Designing a minibinder for a beta-hydroxyacyl-ACP dehydratase

The target is a beta-hydroxyacyl-ACP dehydratase from Verrucomicrobiota.

Target sequence: MQQQPLTPHGPGFSFMDTAELAAPDTGGRPRAVATLHLDPARPFFADHFPGRPLMPGVLMIEAAAQAAGWLWAVAAASPAAAGAPRELHLAAVQAFRFHSPALPGETLRIEVTLDKELGPRAQFTATLRVGDRLVAEGSIALSRPE

Starting binder: SLSKEERREIIEELRDKLYELMDKYLENGDEEEAKKELREVIEEFKKHFDGYEGVDVEELFEMVDEYDVLDVMLLFMSILEEIANQ

Predicted structure:
């Protein structure tokens, strides 16, 4: 699946209200938590679906990718370019599952873990929740320009 | 009519099929195959729940052609959860 490019400073903040580092997991892998309030006025709710508004799945994947990109930029000891990466690409989506819809007025809590880095590519695990309710989970890979 | 337990069992089977379809689609991106498979799951749903209050199965079929297939899958999941909890 190909997605639009991500940048740490571009339109990425439209799907991430807050972001902060979390304690690493037991293996020392970096982690972050982002939040996103699902403002009922967002245009995608009107189109998806009349009478039954929900956040499109592709946008939930995008939100997870933006949180992962943020984590990668913050956790990297040696950014690939001067400062944060200017453009990140969503390179892969793996084992991503949707357990329940995300609805207007809810706040998504998005946890991402940096699983591994290899050259210009990094792999992340993501979970998306509303309170205790698991909305979605999966793995994504991001890539940097060379 | 179906008992509450029978309803939940059928819904769980349909949800399992829908999860497998989502995984396949997210891995291969084959939208036309995903639409075909989704229609098959909706047909199976129809066998048990056609005419169920608040659910328009023919509208679901039309939506498969009109909307992003992943979003129709999410809507269908929401409907299955709604029925399971009644």
């Amino acid at each position: 699946m190909q997605q639009q490019p991500l940048t740490p400073h571009g339109p990425g903040f439209s799907f991430m209200d807050t972001a902060e580092l979390a304690a690493p997991d037991t293996g020392g892998r970096p982690r972050a938590v982002a939040t996103l309030h699902l403002d009922p006025a967002r245009p995608f709710f009107a189109d998806h679906f009349p009478g039954r508004p929900l956040m499109p799945g592709v946008l939930m994947i995008e939100a997870a990718a933006q949180a992962a990109g943020w984590l990668w930029a913050v956790a990297a000891a040696s950014p690939a370019a001067a400062g944060a990466p200017r453009e990140l690409h969503l390179a892969a989506v793996q084992a991503f599952r949707f357990h329940s819809p995300a609805l207007p007025g809810e706040t998504l809590r998005i946890e991402v873990t940096l699983d591994k880095e290899l050259g210009p590519r990094a792999q992340f695990t993501a979970t998306l929740r509303v309170g205790d309710r698991l909305v979605a989970e999966g793995s994504i890979a991001l890539s940097r320009p060379e | 009519s179906l008992s509450k337990e029978e309803r939940r069992e059928i819904i769980e089977e349909l949800r399992d099929k829908l999860y497998e379809l989502m995984d396949k689609y997210l891995e291969n991106g084959d939208e036309e195959e995903a639409k075909k498979e989704l229609r098959e799951v909706i047909e199976e749903f129809k066998k048990h729940f056609d005419g169920y209050e608040g659910v328009d199965v023919e509208e679901l079929f039309e939506m498969v052609d009109e909307y992003d297939v992943l979003d129709v899958m999410l809507l269908f999941m929401s409907i299955l959860e709604e029925i399971a909890n009644q």

All structures here are predicted, and every judgment of binding is computed from them rather than measured.

Step 1. Isoleucine in place of the binder's Leu74, in helix 4, is predicted to be highly beneficial. Leucine rests against target Phe98, while isoleucine also reaches target Pro101, so its branching probably suits this nonpolar patch better. Binder Ser78 gains contact with that proline too, although binder Gly54 loses a backbone hydrogen bond to target Arg52. This design becomes the template for further changes.

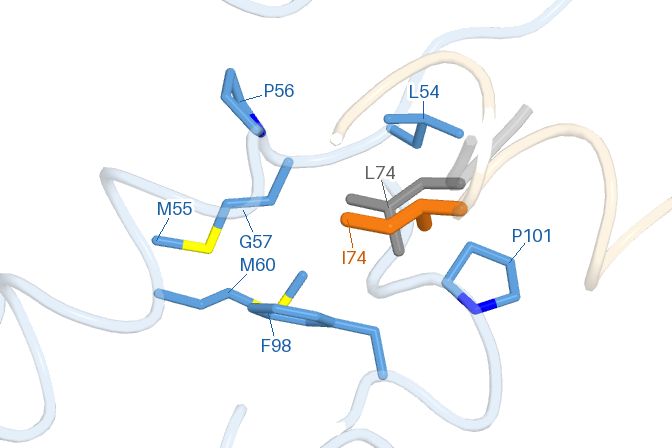
Isoleucine (orange) in place of Leu74 (gray), with target residues in blue, including Leu54, Phe98 and Pro101. Dashes in these pictures mark polar contacts in a single prediction; the description keeps to bonds found in a majority of the models.

Step 2. Valine in place of Met22 and tyrosine in place of Leu26, both in helix 1, are together predicted to be severely damaging. The original pair lies against target Phe96, Arg97 and Phe98. The variant has no reliable placement on the target, and neither change can be blamed separately.

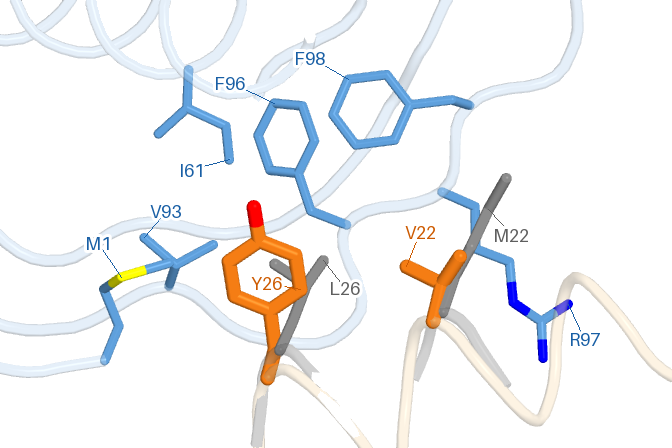
Tyrosine in place of Leu26 and valine in place of Met22, overlaid on the earlier pose near target Phe96, Arg97 and Phe98.

Step 3. Leucine in place of Tyr19, in helix 1, is predicted to be neutral. Both side chains touch target Arg97 and His99. Tyrosine's hydrogen bond to the histidine is lost, perhaps offset by new contacts from binder Asp23 and Met77. The template keeps tyrosine.

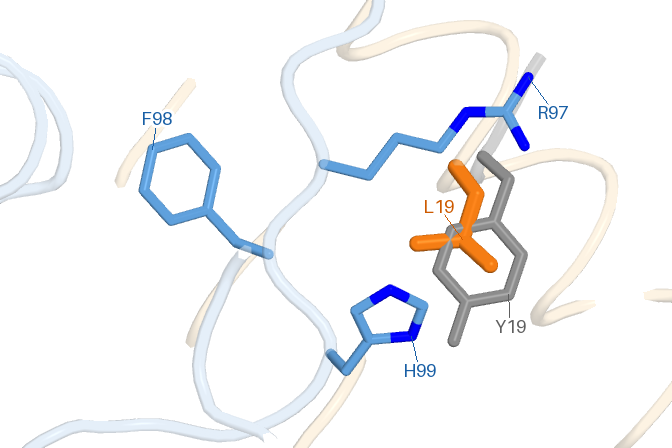
Leucine in place of Tyr19, beside target Arg97, Phe98 and His99.

Step 4. Glutamine in place of Leu26, with serine in place of the loop residue Tyr67, is predicted to be strongly deleterious. The old residues meet target Phe96 and Phe49, respectively, and without them the binder cannot be docked with confidence. Polar side chains may serve these rings poorly, but the two effects cannot be separated.

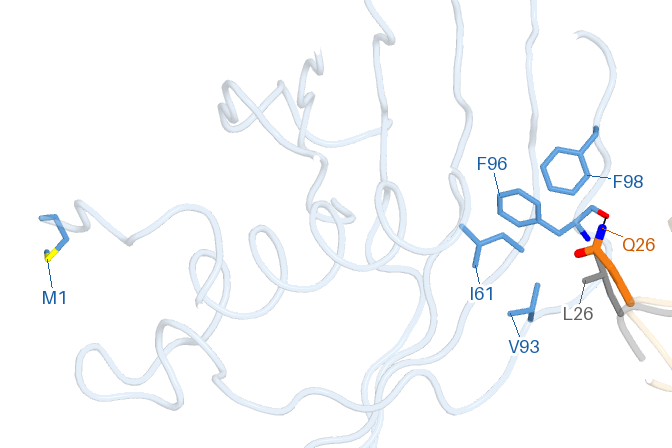
Glutamine in place of Leu26, near target Ile61, Val93, Phe96 and Phe98.

Step 5. With leucine in place of Ser78, in helix 4, the predicted effect is very damaging. Leucine keeps serine's contact with target Pro101 and adds target Ser100, but binder Tyr19, Met22 and Leu70 each lose a contact. The extra bulk may keep the binder from seating closely.

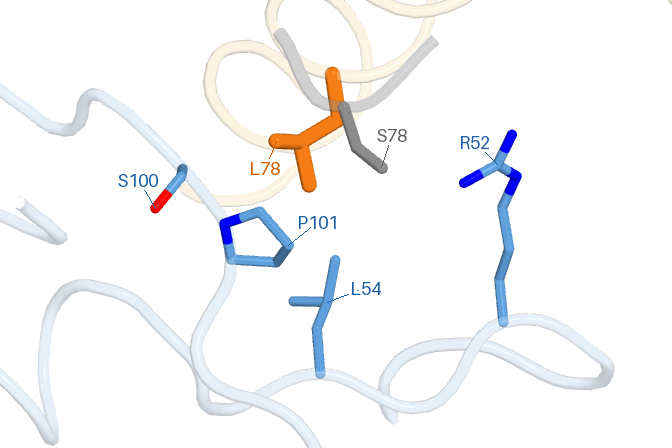
Leucine in place of Ser78, beside target Ser100 and Pro101.

Step 6. Glutamine in place of Leu75, in helix 4, is predicted to be highly deleterious. Both touch target Phe49, Arg52 and Leu54, so the contacts alone do not explain this. One possible cost is shielding a polar amide from water without giving it a hydrogen-bond partner.

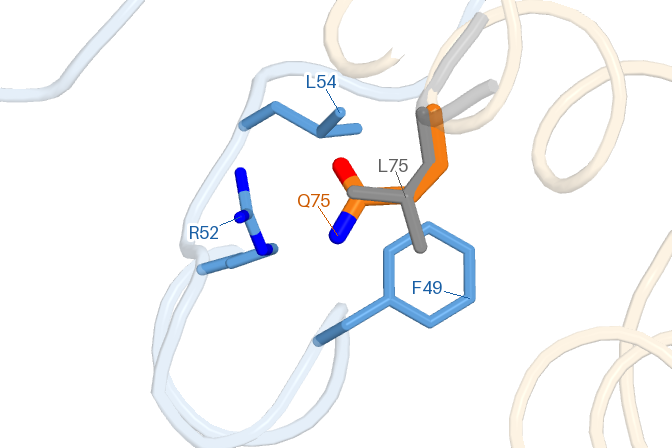
Glutamine in place of Leu75, among target Phe49, Arg52 and Leu54.

Step 7. Leucine in place of Met77, also in helix 4, is predicted to be severely damaging. Methionine only grazes target Phe98 and His99. Leucine grazes just the former, and binder Tyr19 stops packing against the histidine. These small shifts hardly account for so large an effect.

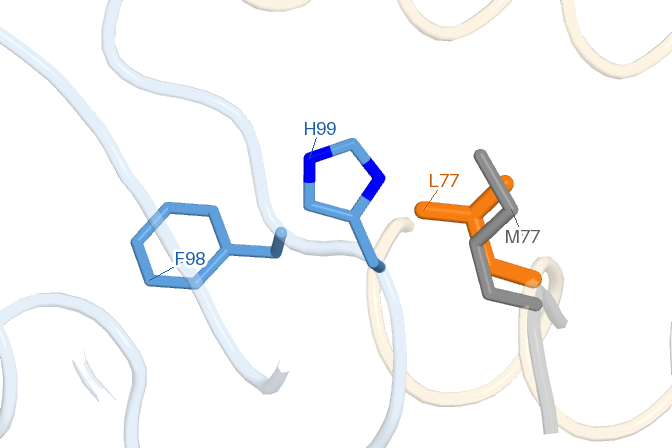
Leucine in place of Met77, near target Phe98 and His99.

Step 8. Phenylalanine in place of Leu26 is predicted to be advantageous. Where leucine meets only target Phe96, the ring also reaches target Ile61, Val93 and Phe98, and it appears to fill this hydrophobic hollow more completely. Binder Gly54 also regains its bond to target Arg52. Phe26 joins Ile74 in the template.

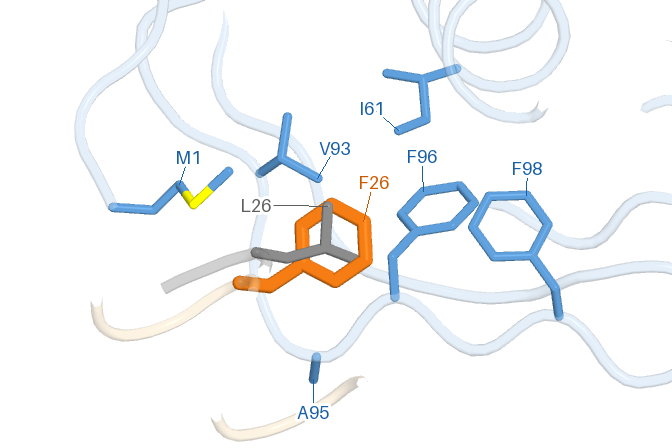
Phenylalanine in place of Leu26, among target Ile61, Val93, Phe96 and Phe98.

Step 9. For arginine in place of Tyr67, the prediction is strongly deleterious. Arginine still touches target Phe49 and adds a salt bridge and a backbone hydrogen bond to target Asp47. Those gains leave the result unexplained, though a ring may simply be the better partner for that phenylalanine.

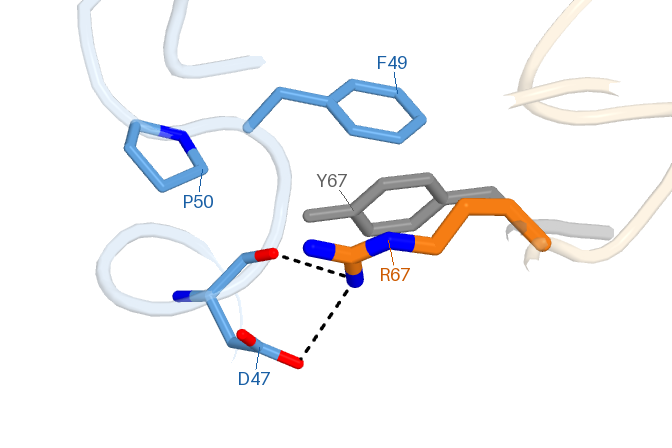
Arginine in place of Tyr67, near target Asp47, Phe49 and Pro50.

Step 10. Lysine in place of Phe26 is predicted to be very damaging. The ring's packing against target Ile61, Val93, Phe96 and Phe98 gives way to a complex with no dependable arrangement. A charge is probably costly in such nonpolar surroundings.

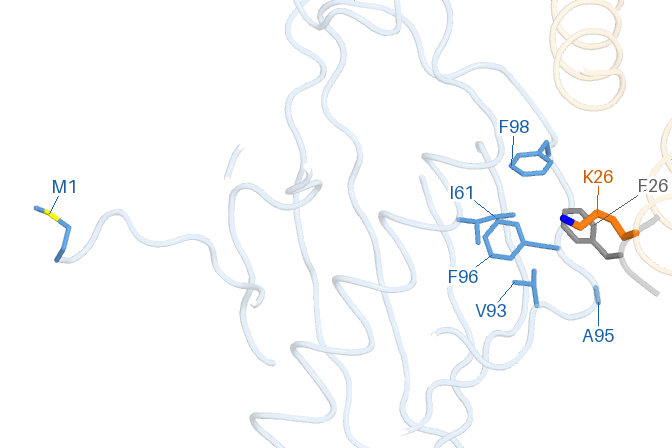
Lysine in place of Phe26, near target Ile61, Val93, Phe96 and Phe98.

Step 11. Histidine in place of Phe26 is predicted to be highly deleterious. It retains target Val93 and Phe96, even hydrogen bonding to the latter's backbone, but loses target Ile61 and Phe98. A smaller, polar ring seems a poor substitute.

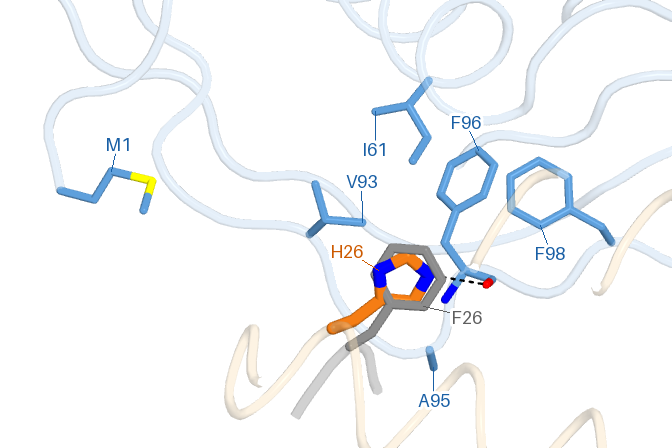
Histidine in place of Phe26, near target Ile61, Val93, Phe96 and Phe98.

Step 12. Methionine in place of Phe26 is predicted to be severely damaging. Of the ring's partners, only target Val93 remains. Methionine is nonpolar, so the site apparently needs phenylalanine's broad, rigid shape as well as its hydrophobicity.

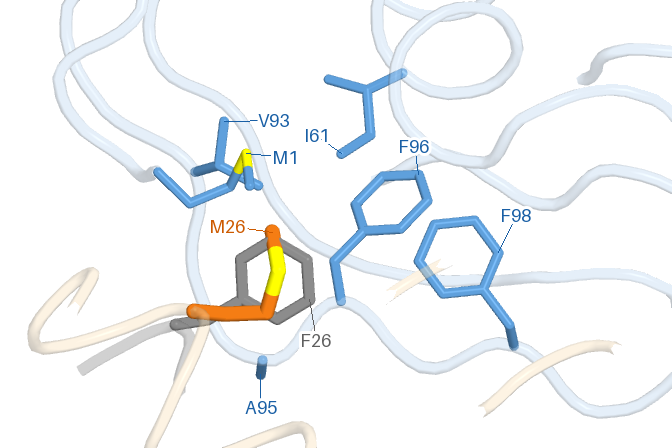
Methionine in place of Phe26, near target Ile61, Val93, Phe96 and Phe98.

Step 13. Leucine in place of Ile79, in helix 4, is predicted to be deleterious. Each merely brushes target Arg52, and neither can pair with its charge. The contacts offer no reason for the difference.

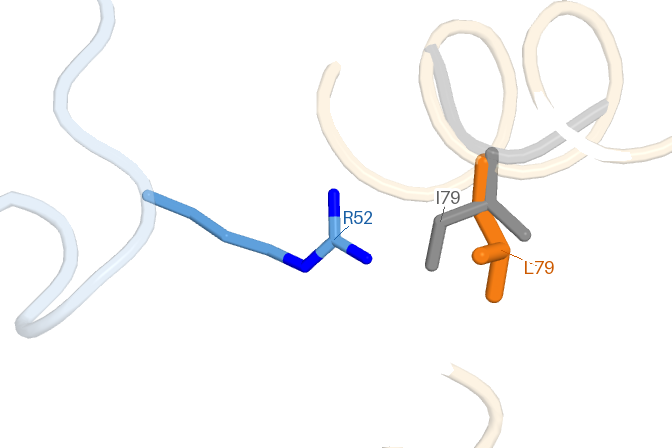
Leucine in place of Ile79, beside target Arg52.

Step 14. Tyrosine in place of Arg15 (helix 1) and tryptophan in place of Met63 (helix 3) are jointly predicted to be damaging. As before, position 15 lightly touches target His99 and position 63 rests on target Phe49. Binder Val72 and Met77 even gain contacts, so the cause is unclear and cannot be assigned to either change.

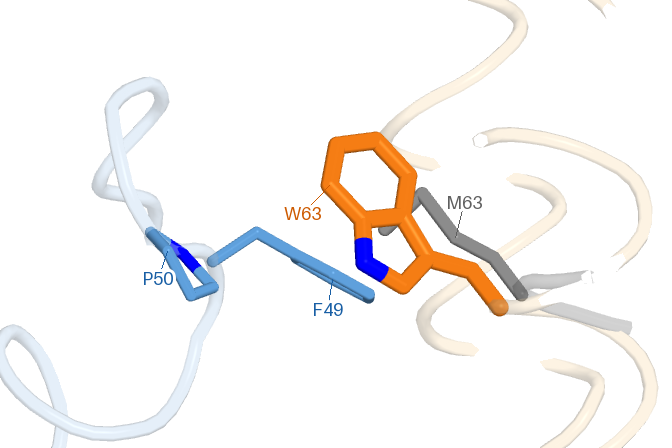
Tryptophan in place of Met63, beside target Phe49 and Pro50.

Step 15. With isoleucine in place of Leu75, the effect is predicted to be deleterious. Target Phe49, Arg52 and Leu54 all stay in contact. The penalty is milder than glutamine's, which suggests that nonpolar character matters here and that leucine's shape adds something further.

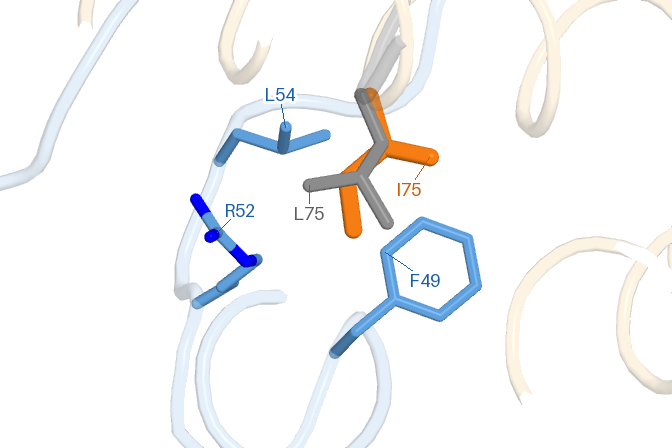
Isoleucine in place of Leu75, among target Phe49, Arg52 and Leu54.

Step 16. Proline in place of Ile79 is predicted to be damaging. The faint contact with target Arg52 disappears, and that arginine exchanges its bonds to binder Gly54 and Glu82 for a salt bridge to binder Glu59. Binder Ile74 also loses touch with target Leu54. Proline lacks a backbone amide hydrogen and may distort helix 4.

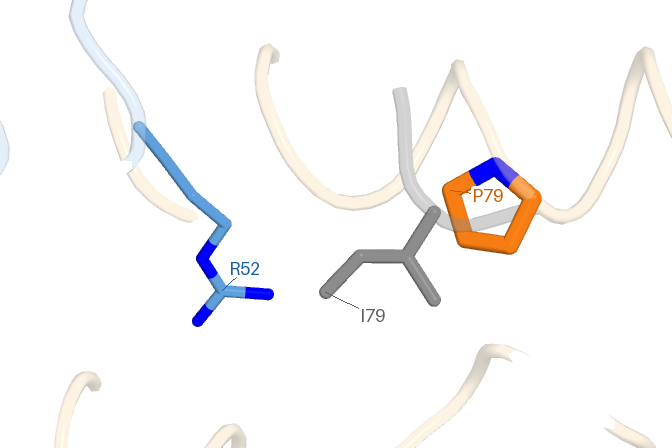
Proline in place of Ile79, near target Arg52.

Step 17. Leucine in place of Tyr19, combined with aspartate in place of Ile79, is predicted to be beneficial. Leucine again touches target Arg97 and His99 without tyrosine's hydrogen bond. Aspartate turns a glancing contact into a salt bridge with target Arg52, which gives up binder Gly54 and Glu82. Since Leu19 alone is neutral in step 3, the charge pair is the likelier source of the gain, although that comparison uses an earlier template. Both changes are carried forward.

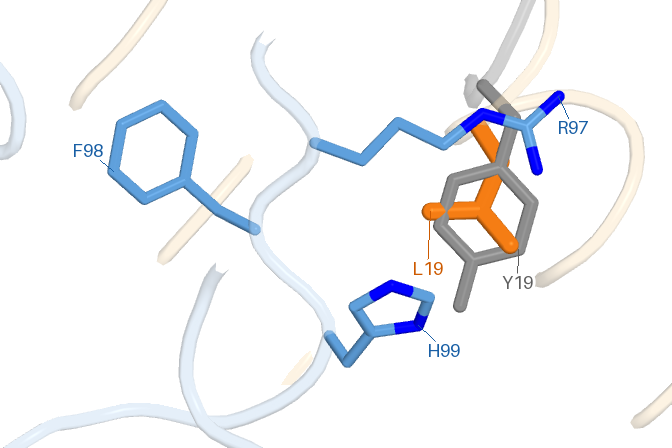
Leucine in place of Tyr19, beside target Arg97, Phe98 and His99.

Step 18. Isoleucine in place of Ser78 is predicted to be strongly deleterious. It adds target Phe98 and Ser100 to the existing contact with target Pro101, but the binder shifts, and its Arg15, Leu19 and Met22 lose contacts with target His99 or Arg97. As with leucine here, bulk seems to come at the expense of helix 1.

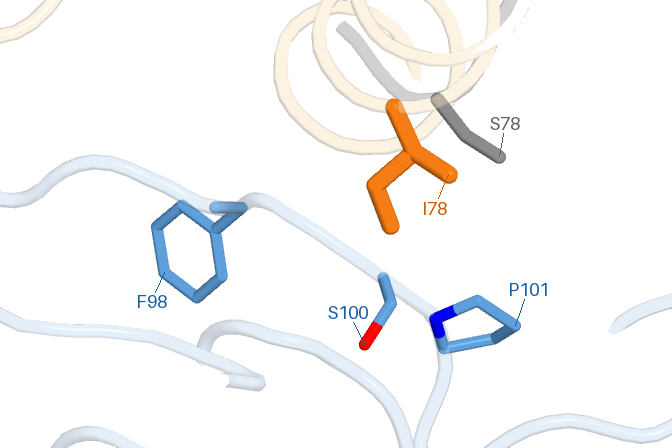
Isoleucine in place of Ser78, with the old binder overlaid on the new pose near target Phe98, Ser100 and Pro101.

The best design is that of step 17, carrying Leu19, Phe26, Ile74 and Asp79. Its interface is modelled with confidence, and it is predicted to bind far better than the starting design.

Final binder: SLSKEERREIIEELRDKLLELMDKYFENGDEEEAKKELREVIEEFKKHFDGYEGVDVEELFEMVDEYDVLDVMILFMSDLEEIANQ

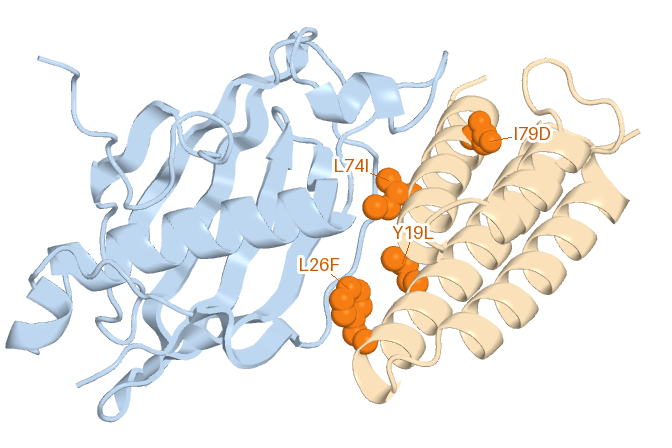
The final complex, with the target pale blue, the binder pale orange and side chains that differ from the start as orange spheres.

The predictions favor closely fitted nonpolar side chains at the heart of this interface: phenylalanine at binder position 26 against target Ile61, Val93, Phe96 and Phe98; isoleucine at 74 against target Leu54, Phe98 and Pro101; and leucine at 75 against target Phe49, Arg52 and Leu54. They also favor keeping tyrosine at 67, methionine at 77 and a small serine at 78, while 19 accepts tyrosine or leucine.

Polar groups appear most useful where the target offers a partner, as with binder Asp79 and target Arg52. Binder Asp23 likewise pairs with target Arg97, and binder Asp71 hydrogen bonds to target His48 and Gly57, though neither aspartate is varied here. The predictions argue against polar or flexible replacements for Phe26, glutamine or isoleucine at 75, bulk at 78, and leucine or proline at 79. As arginine at 67 shows, added bonds alone do not ensure better predicted binding.